The target is an HD domain-containing protein from Ekhidna.

Target sequence: MDSSTIISRVKDYAIEVLSKKLPDNMTYHSINHTLDVVDSAEEIAAKQKIKGDDLEIIQIAAWFHDLGYAKGCENHEQNGANMAREFLSGLSYPPEKIEKIEGCIMATQIPQSPKNNLEKILCDADLMHLAHQDYFKKADLLHKEIETTKFCKIPENEWLRMNQEFLDKHCFFTEYARKNYEVAVKENLKKVRDRLKSWKKAKK

Starting nanobody (numbered sequentially, not by an antibody scheme): QLQLVESGGGLVQAGGSMRLSCAASGTDSVYITGWHRQAPGKQRELVAKIGSLNIDYDDSVKGRFTISRDNTKNTVYLQMNSLKVEDTAVYYCAAIPSAYDPRDYWGQGTQVTVSS

All structures and binding changes here are computed predictions, not lab measurements.

The first variant combines S29F and Y100T in the nanobody, and the modelled interaction gets much weaker. Originally, S29 in CDR1 makes a backbone hydrogen bond to target E165, while Y100 in CDR3 sits among target I110, L130, L142 and F166 and hydrogen-bonds to H129. The variant cannot be placed reliably. Threonine is probably too small for that pocket, but either mutation could contribute.

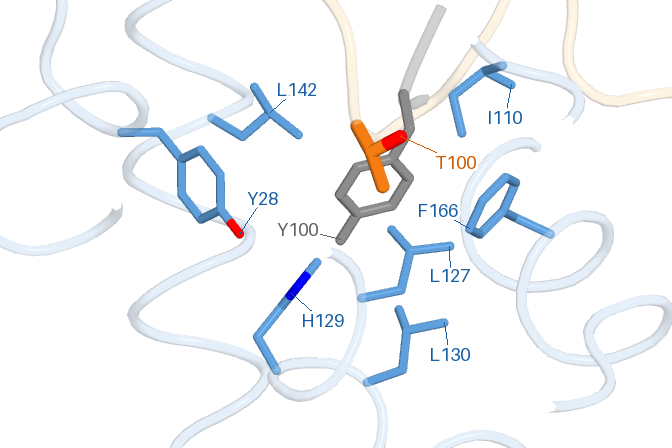
Y100T near target I110, H129, L130 and F166, with the old side chain gray, the new one orange and target residues blue. Each close-up shows one of several predicted models, with close polar atoms joined by dashes; the text follows the consensus of the predictions, so the two can differ.

P102T, in CDR3 of the starting design, leaves predicted binding about the same. The backbone hydrogen bond to target K150 survives, and threonine adds a bond to target Y69 without evident benefit.

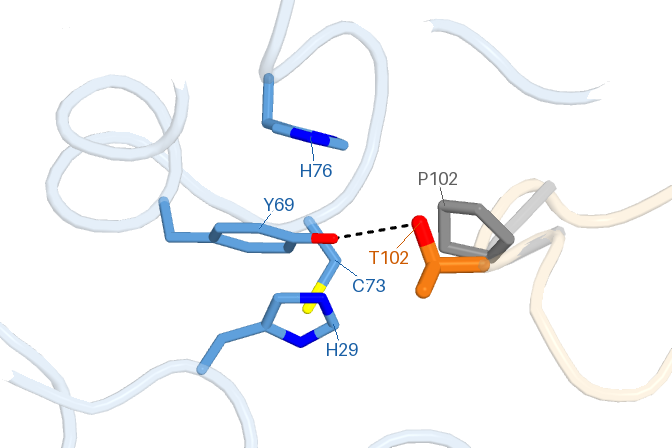
P102T beside target H29, Y69, C73 and H76.

With S98N, also in CDR3, the modelled interaction is essentially unchanged. Serine only grazes target I110, M162 and F166. The longer asparagine rests against F166, but binder S29 loses its bond to target E165, so the effects may cancel.

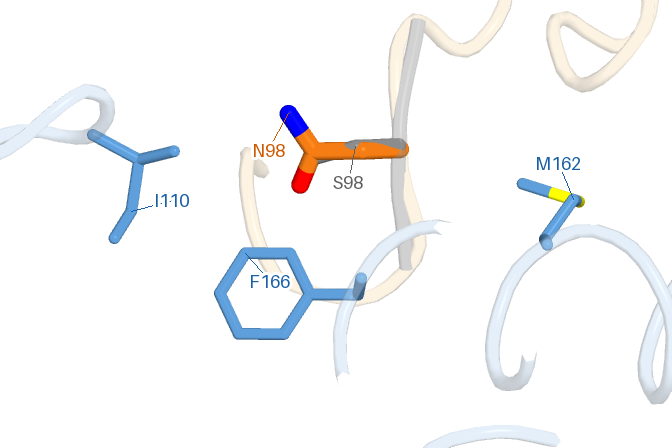
S98N with target I110, M162 and F166.

Pairing V30A with P102T makes no real difference to predicted binding. Binder V30 has no consistent partner, whereas the A30 backbone bonds to target R161. T102 retains the backbone bond to target K150. Neither mutation is kept.

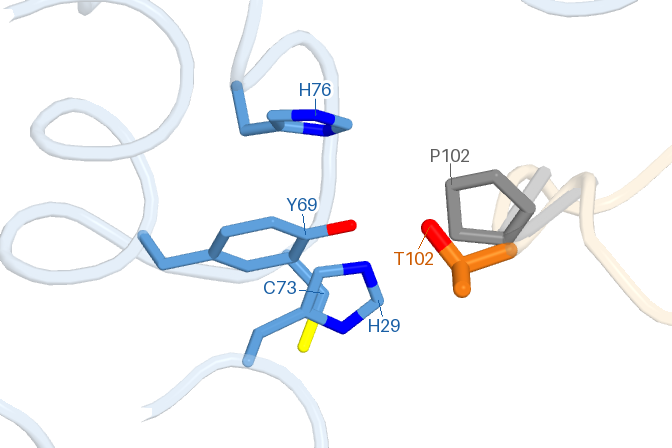
P102T from the paired variant, near target H29, Y69 and H76.

A99Y is predicted to impair binding severely. This CDR3 alanine fits against W159, M162 and N163 on a target helix, and with tyrosine there is no dependable pose to inspect. The ring is probably too bulky for the space.

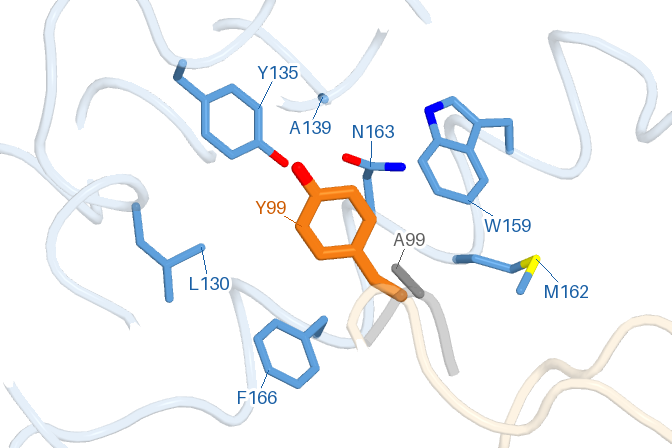
A99Y among target Y135, W159, M162, N163 and F166.

When D104N is introduced in CDR3, the modelled interaction gets weaker. Aspartate forms a salt bridge with target K150, which the similarly shaped but neutral asparagine cannot make. That may matter in this background, although the variant's pose is too uncertain to tell.

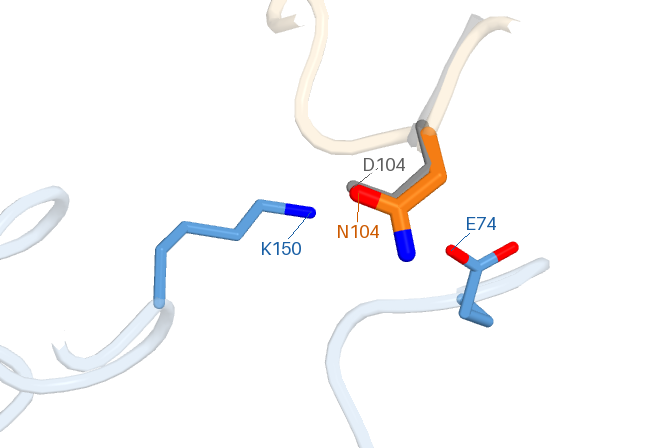
D104N next to target E74 and K150.

D28F, still on the starting sequence, is predicted to improve binding greatly, and it becomes the working design. The CDR1 aspartate lies close to target E165, another negative charge, while phenylalanine has no stable target contact. The nanobody shifts: S29 leaves target E165, I32 replaces Y31 against target I154, and framework residues H36 and L46 settle onto target F151. The gain therefore seems to come from relieving repulsion and reseating the binder, more than from the ring itself.

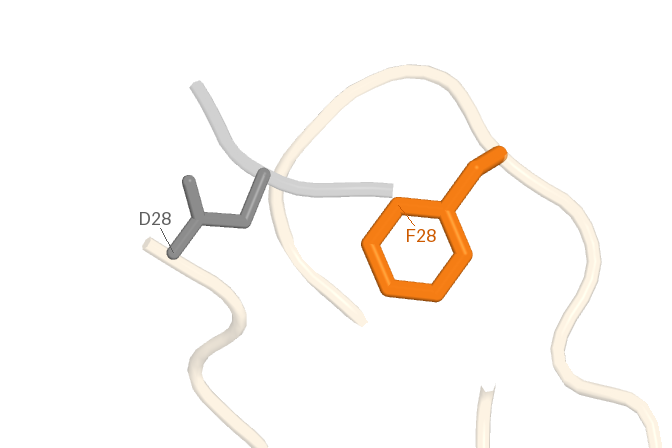
D28F, with the old binder laid onto the new pose and no target residue close enough to draw.

On this background, D104E leaves the modelled interaction about where it was. Both acids lie against target K150 and F151 and bond to the F151 backbone. Glutamate gives up the K150 salt bridge, and binder D101 and R103 lose their backbone bonds to that lysine, so these links appear dispensable here.

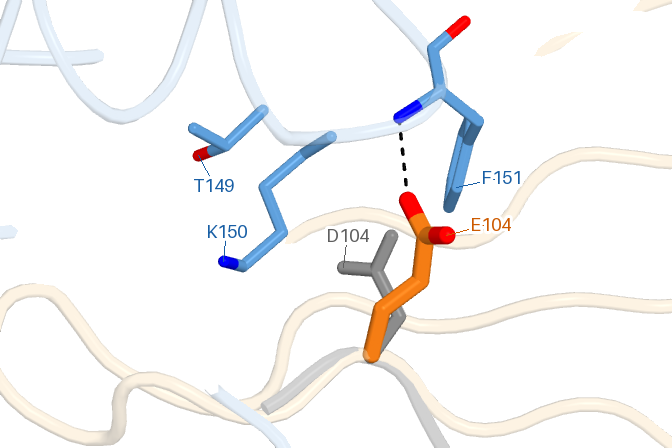
D104E alongside target T149, K150 and F151.

Adding A99Y to the D28F design makes the modelled interaction far weaker. Tyrosine reaches target F166 but gives up alanine's packing against W159 and M162, and binder S52 loses a hydrogen bond to target E158. This suggests that a large ring cannot sit where the methyl group does.

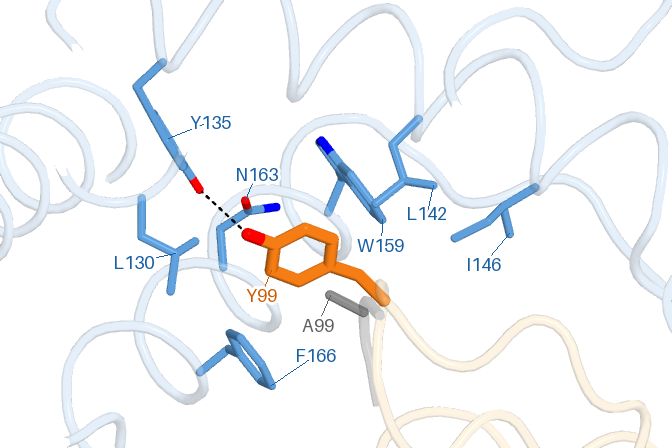
A99Y in the D28F background, with target L130, Y135, W159 and F166.

S52R and P102T together are predicted to improve binding, and both join the working design. In CDR2, serine hydrogen-bonds to target E158. Arginine keeps the backbone bond, extends along target R161 and forms a salt bridge with E165. T102 trades proline's packing against target Y69 and H76 for a hydrogen bond to Y69, and binder Y31 gains bonds to target E158. A positive charge plausibly suits these helix glutamates, and P102T alone was neutral earlier, but S52R is not tested separately, so the credit belongs to the pair.

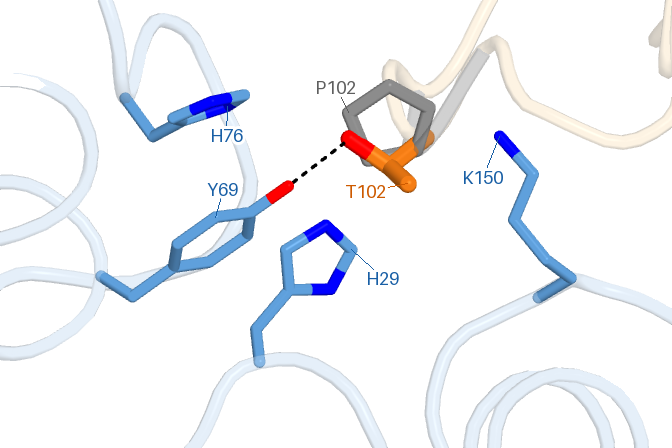
P102T, made together with S52R, near target Y69, H76 and K150.

With L53R plus D104Q, the modelled interaction gets weaker. L53 in CDR2 lies across target N157, E158 and R161. Arginine keeps only the R161 contact, bringing two positive charges together, and binder Y31 and R52 lose their bonds to E158. Q104 still touches target K150 but exchanges the salt bridge for a bond to the target T149 backbone. This variant alone cannot apportion the loss.

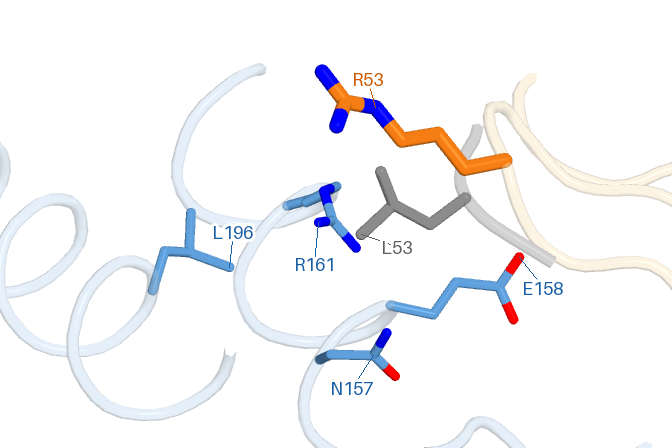
L53R, made together with D104Q, facing target N157, E158 and R161.

S98Y is predicted to impair binding sharply. Unlike the lightly engaged serine, tyrosine presses on target M162 and hydrogen-bonds to E165. However, the nanobody moves, breaking the bonds from its Y31 to target E158 and pulling its F28 off target P111. Accommodating the ring seems to cost more than the new contacts return.

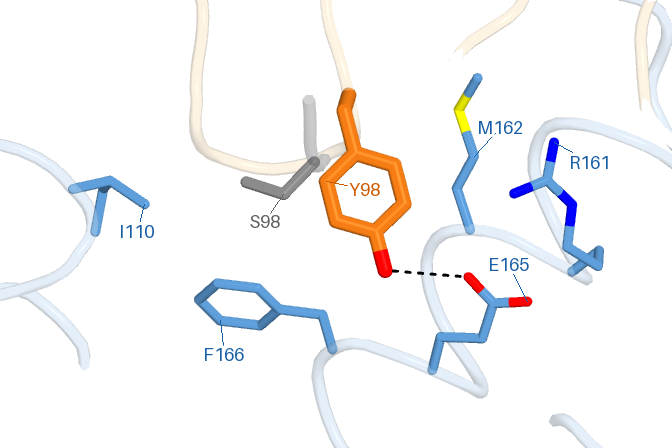
S98Y near target R161, M162, E165 and F166.

The CDR3 charge reversal R103D has little effect on predicted binding and is not kept. Arginine bonds to target Q109 and the I110 backbone, while aspartate bonds to target H76 and lies near the like-charged E77. Both keep a backbone bond to target K150. New contacts elsewhere, including binder I32 against target M162, may compensate.

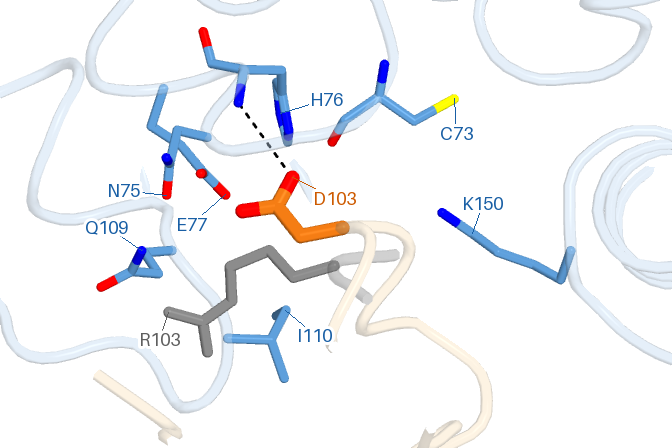
R103D among target H76, E77, Q109, I110 and K150.

Combining T102R with D104T also leaves the modelled interaction level, so the working design stays as it is. R102 swaps the hydrogen bond to target Y69 for packing against H29 and Y69, a salt bridge with E145 and a bond to T149, but it sits near the positive K150. T104 replaces the salt bridge to target K150 with a hydrogen bond and removes a negative charge beside target E74. The gains and losses apparently balance.

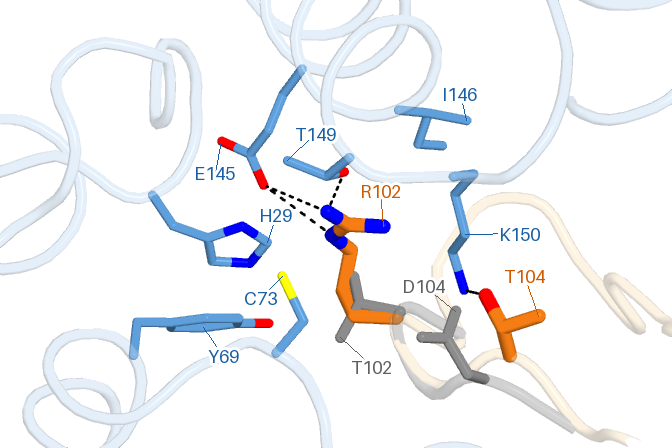
T102R and D104T with target H29, Y69, E145, T149 and K150.

S98G with R103N makes the modelled interaction much weaker. Glycine, like serine, hardly reaches the target, and N103 bonds to target N75 and E77 in place of Q109, I110 and K150. Binder Y31 also loses its bonds to target E158. Glycine may loosen CDR3, but the two mutations cannot be separated.

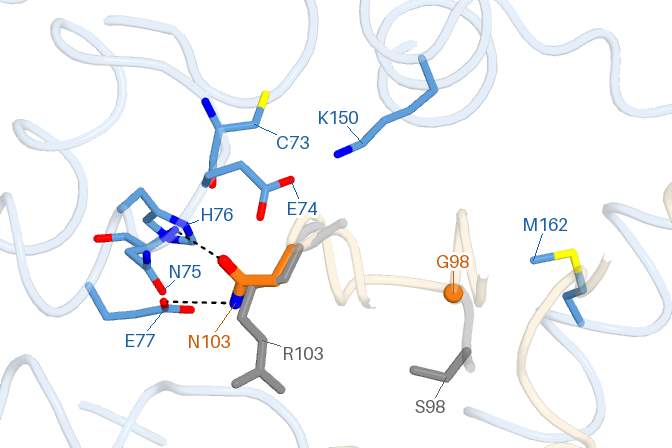
S98G and R103N with target N75, E77, K150 and M162.

L53R on its own is predicted to impair binding. Leucine's packing against target N157 and E158 disappears, and arginine lands near the positive target residues R161 and K200. Binder K49 gains a salt bridge to target E158, but binder Y31 and R52 lose their bonds to it. L53R is thus enough to cause a loss without D104Q, probably through repulsion and poorer packing.

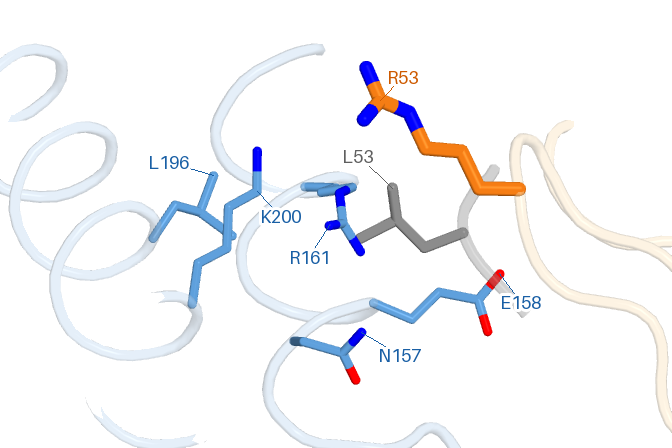
L53R alone, near target N157, E158, R161 and K200.

With A99P, the modelled interaction gets stronger, and the mutation is kept. Proline preserves alanine's contacts with target W159 and M162 and adds N163 and F166, while binder I96 gains contact with target M162. Its compact ring seems to fill a space that tyrosine overfills, and it may also steady the loop.

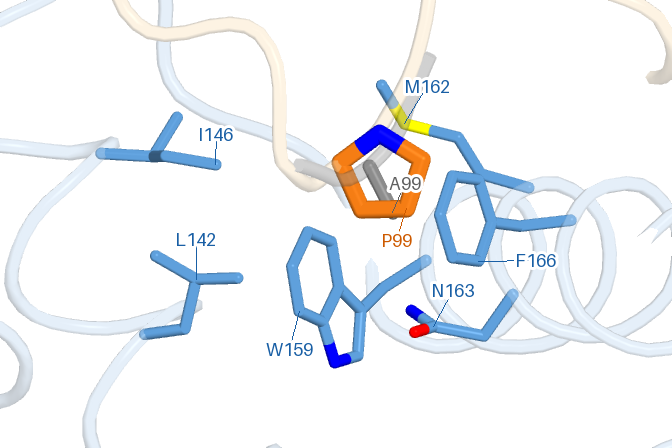
A99P against target W159, M162, N163 and F166.

The best design overall carries D28F, S52R, A99P and P102T. It has a confidently modelled interface and is predicted to bind much better than the starting nanobody.

Final sequence: QLQLVESGGGLVQAGGSMRLSCAASGTFSVYITGWHRQAPGKQRELVAKIGRLNIDYDDSVKGRFTISRDNTKNTVYLQMNSLKVEDTAVYYCAAIPSPYDTRDYWGQGTQVTVSS

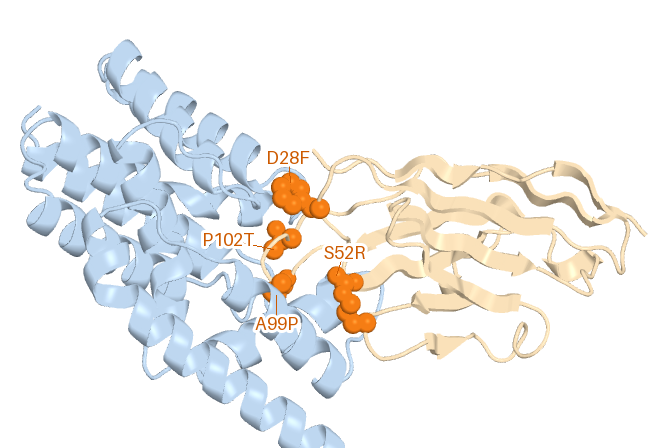
The final complex, with the target pale blue, the binder pale orange and the mutated side chains as orange spheres.

For this target, the predictions favor a CDR3 with a compact nonpolar residue at 99, best of all proline, against target W159, M162 and F166. Beside it, Y100 fills a largely hydrophobic pocket and bonds to target H129, although its only replacement came with a second mutation. The binder backbone from 101 to 103 holds target K150, and binder I32, H36, L46, A94, I96 and W106 surround target F151.

Along the target helix bearing E158, R161 and E165, the favored charge depends on the exact position. The best model has an uncharged residue at binder 28, arginine at 52 reaching target E165, and leucine at 53 beside target R161, with binder Y31 and the CDR2 backbone bonding to target E158. Binder positions 102 to 104 accept several polar side chains, though aspartate is a reasonable default at 104, where asparagine weakens the modelled interaction.

The predictions argue against aspartate at binder 28, arginine at 53, tyrosine at 98 or 99, and the pairs S29F with Y100T and S98G with R103N. They also favor judging each new contact by what it displaces, since an added hydrogen bond often brings no predicted gain.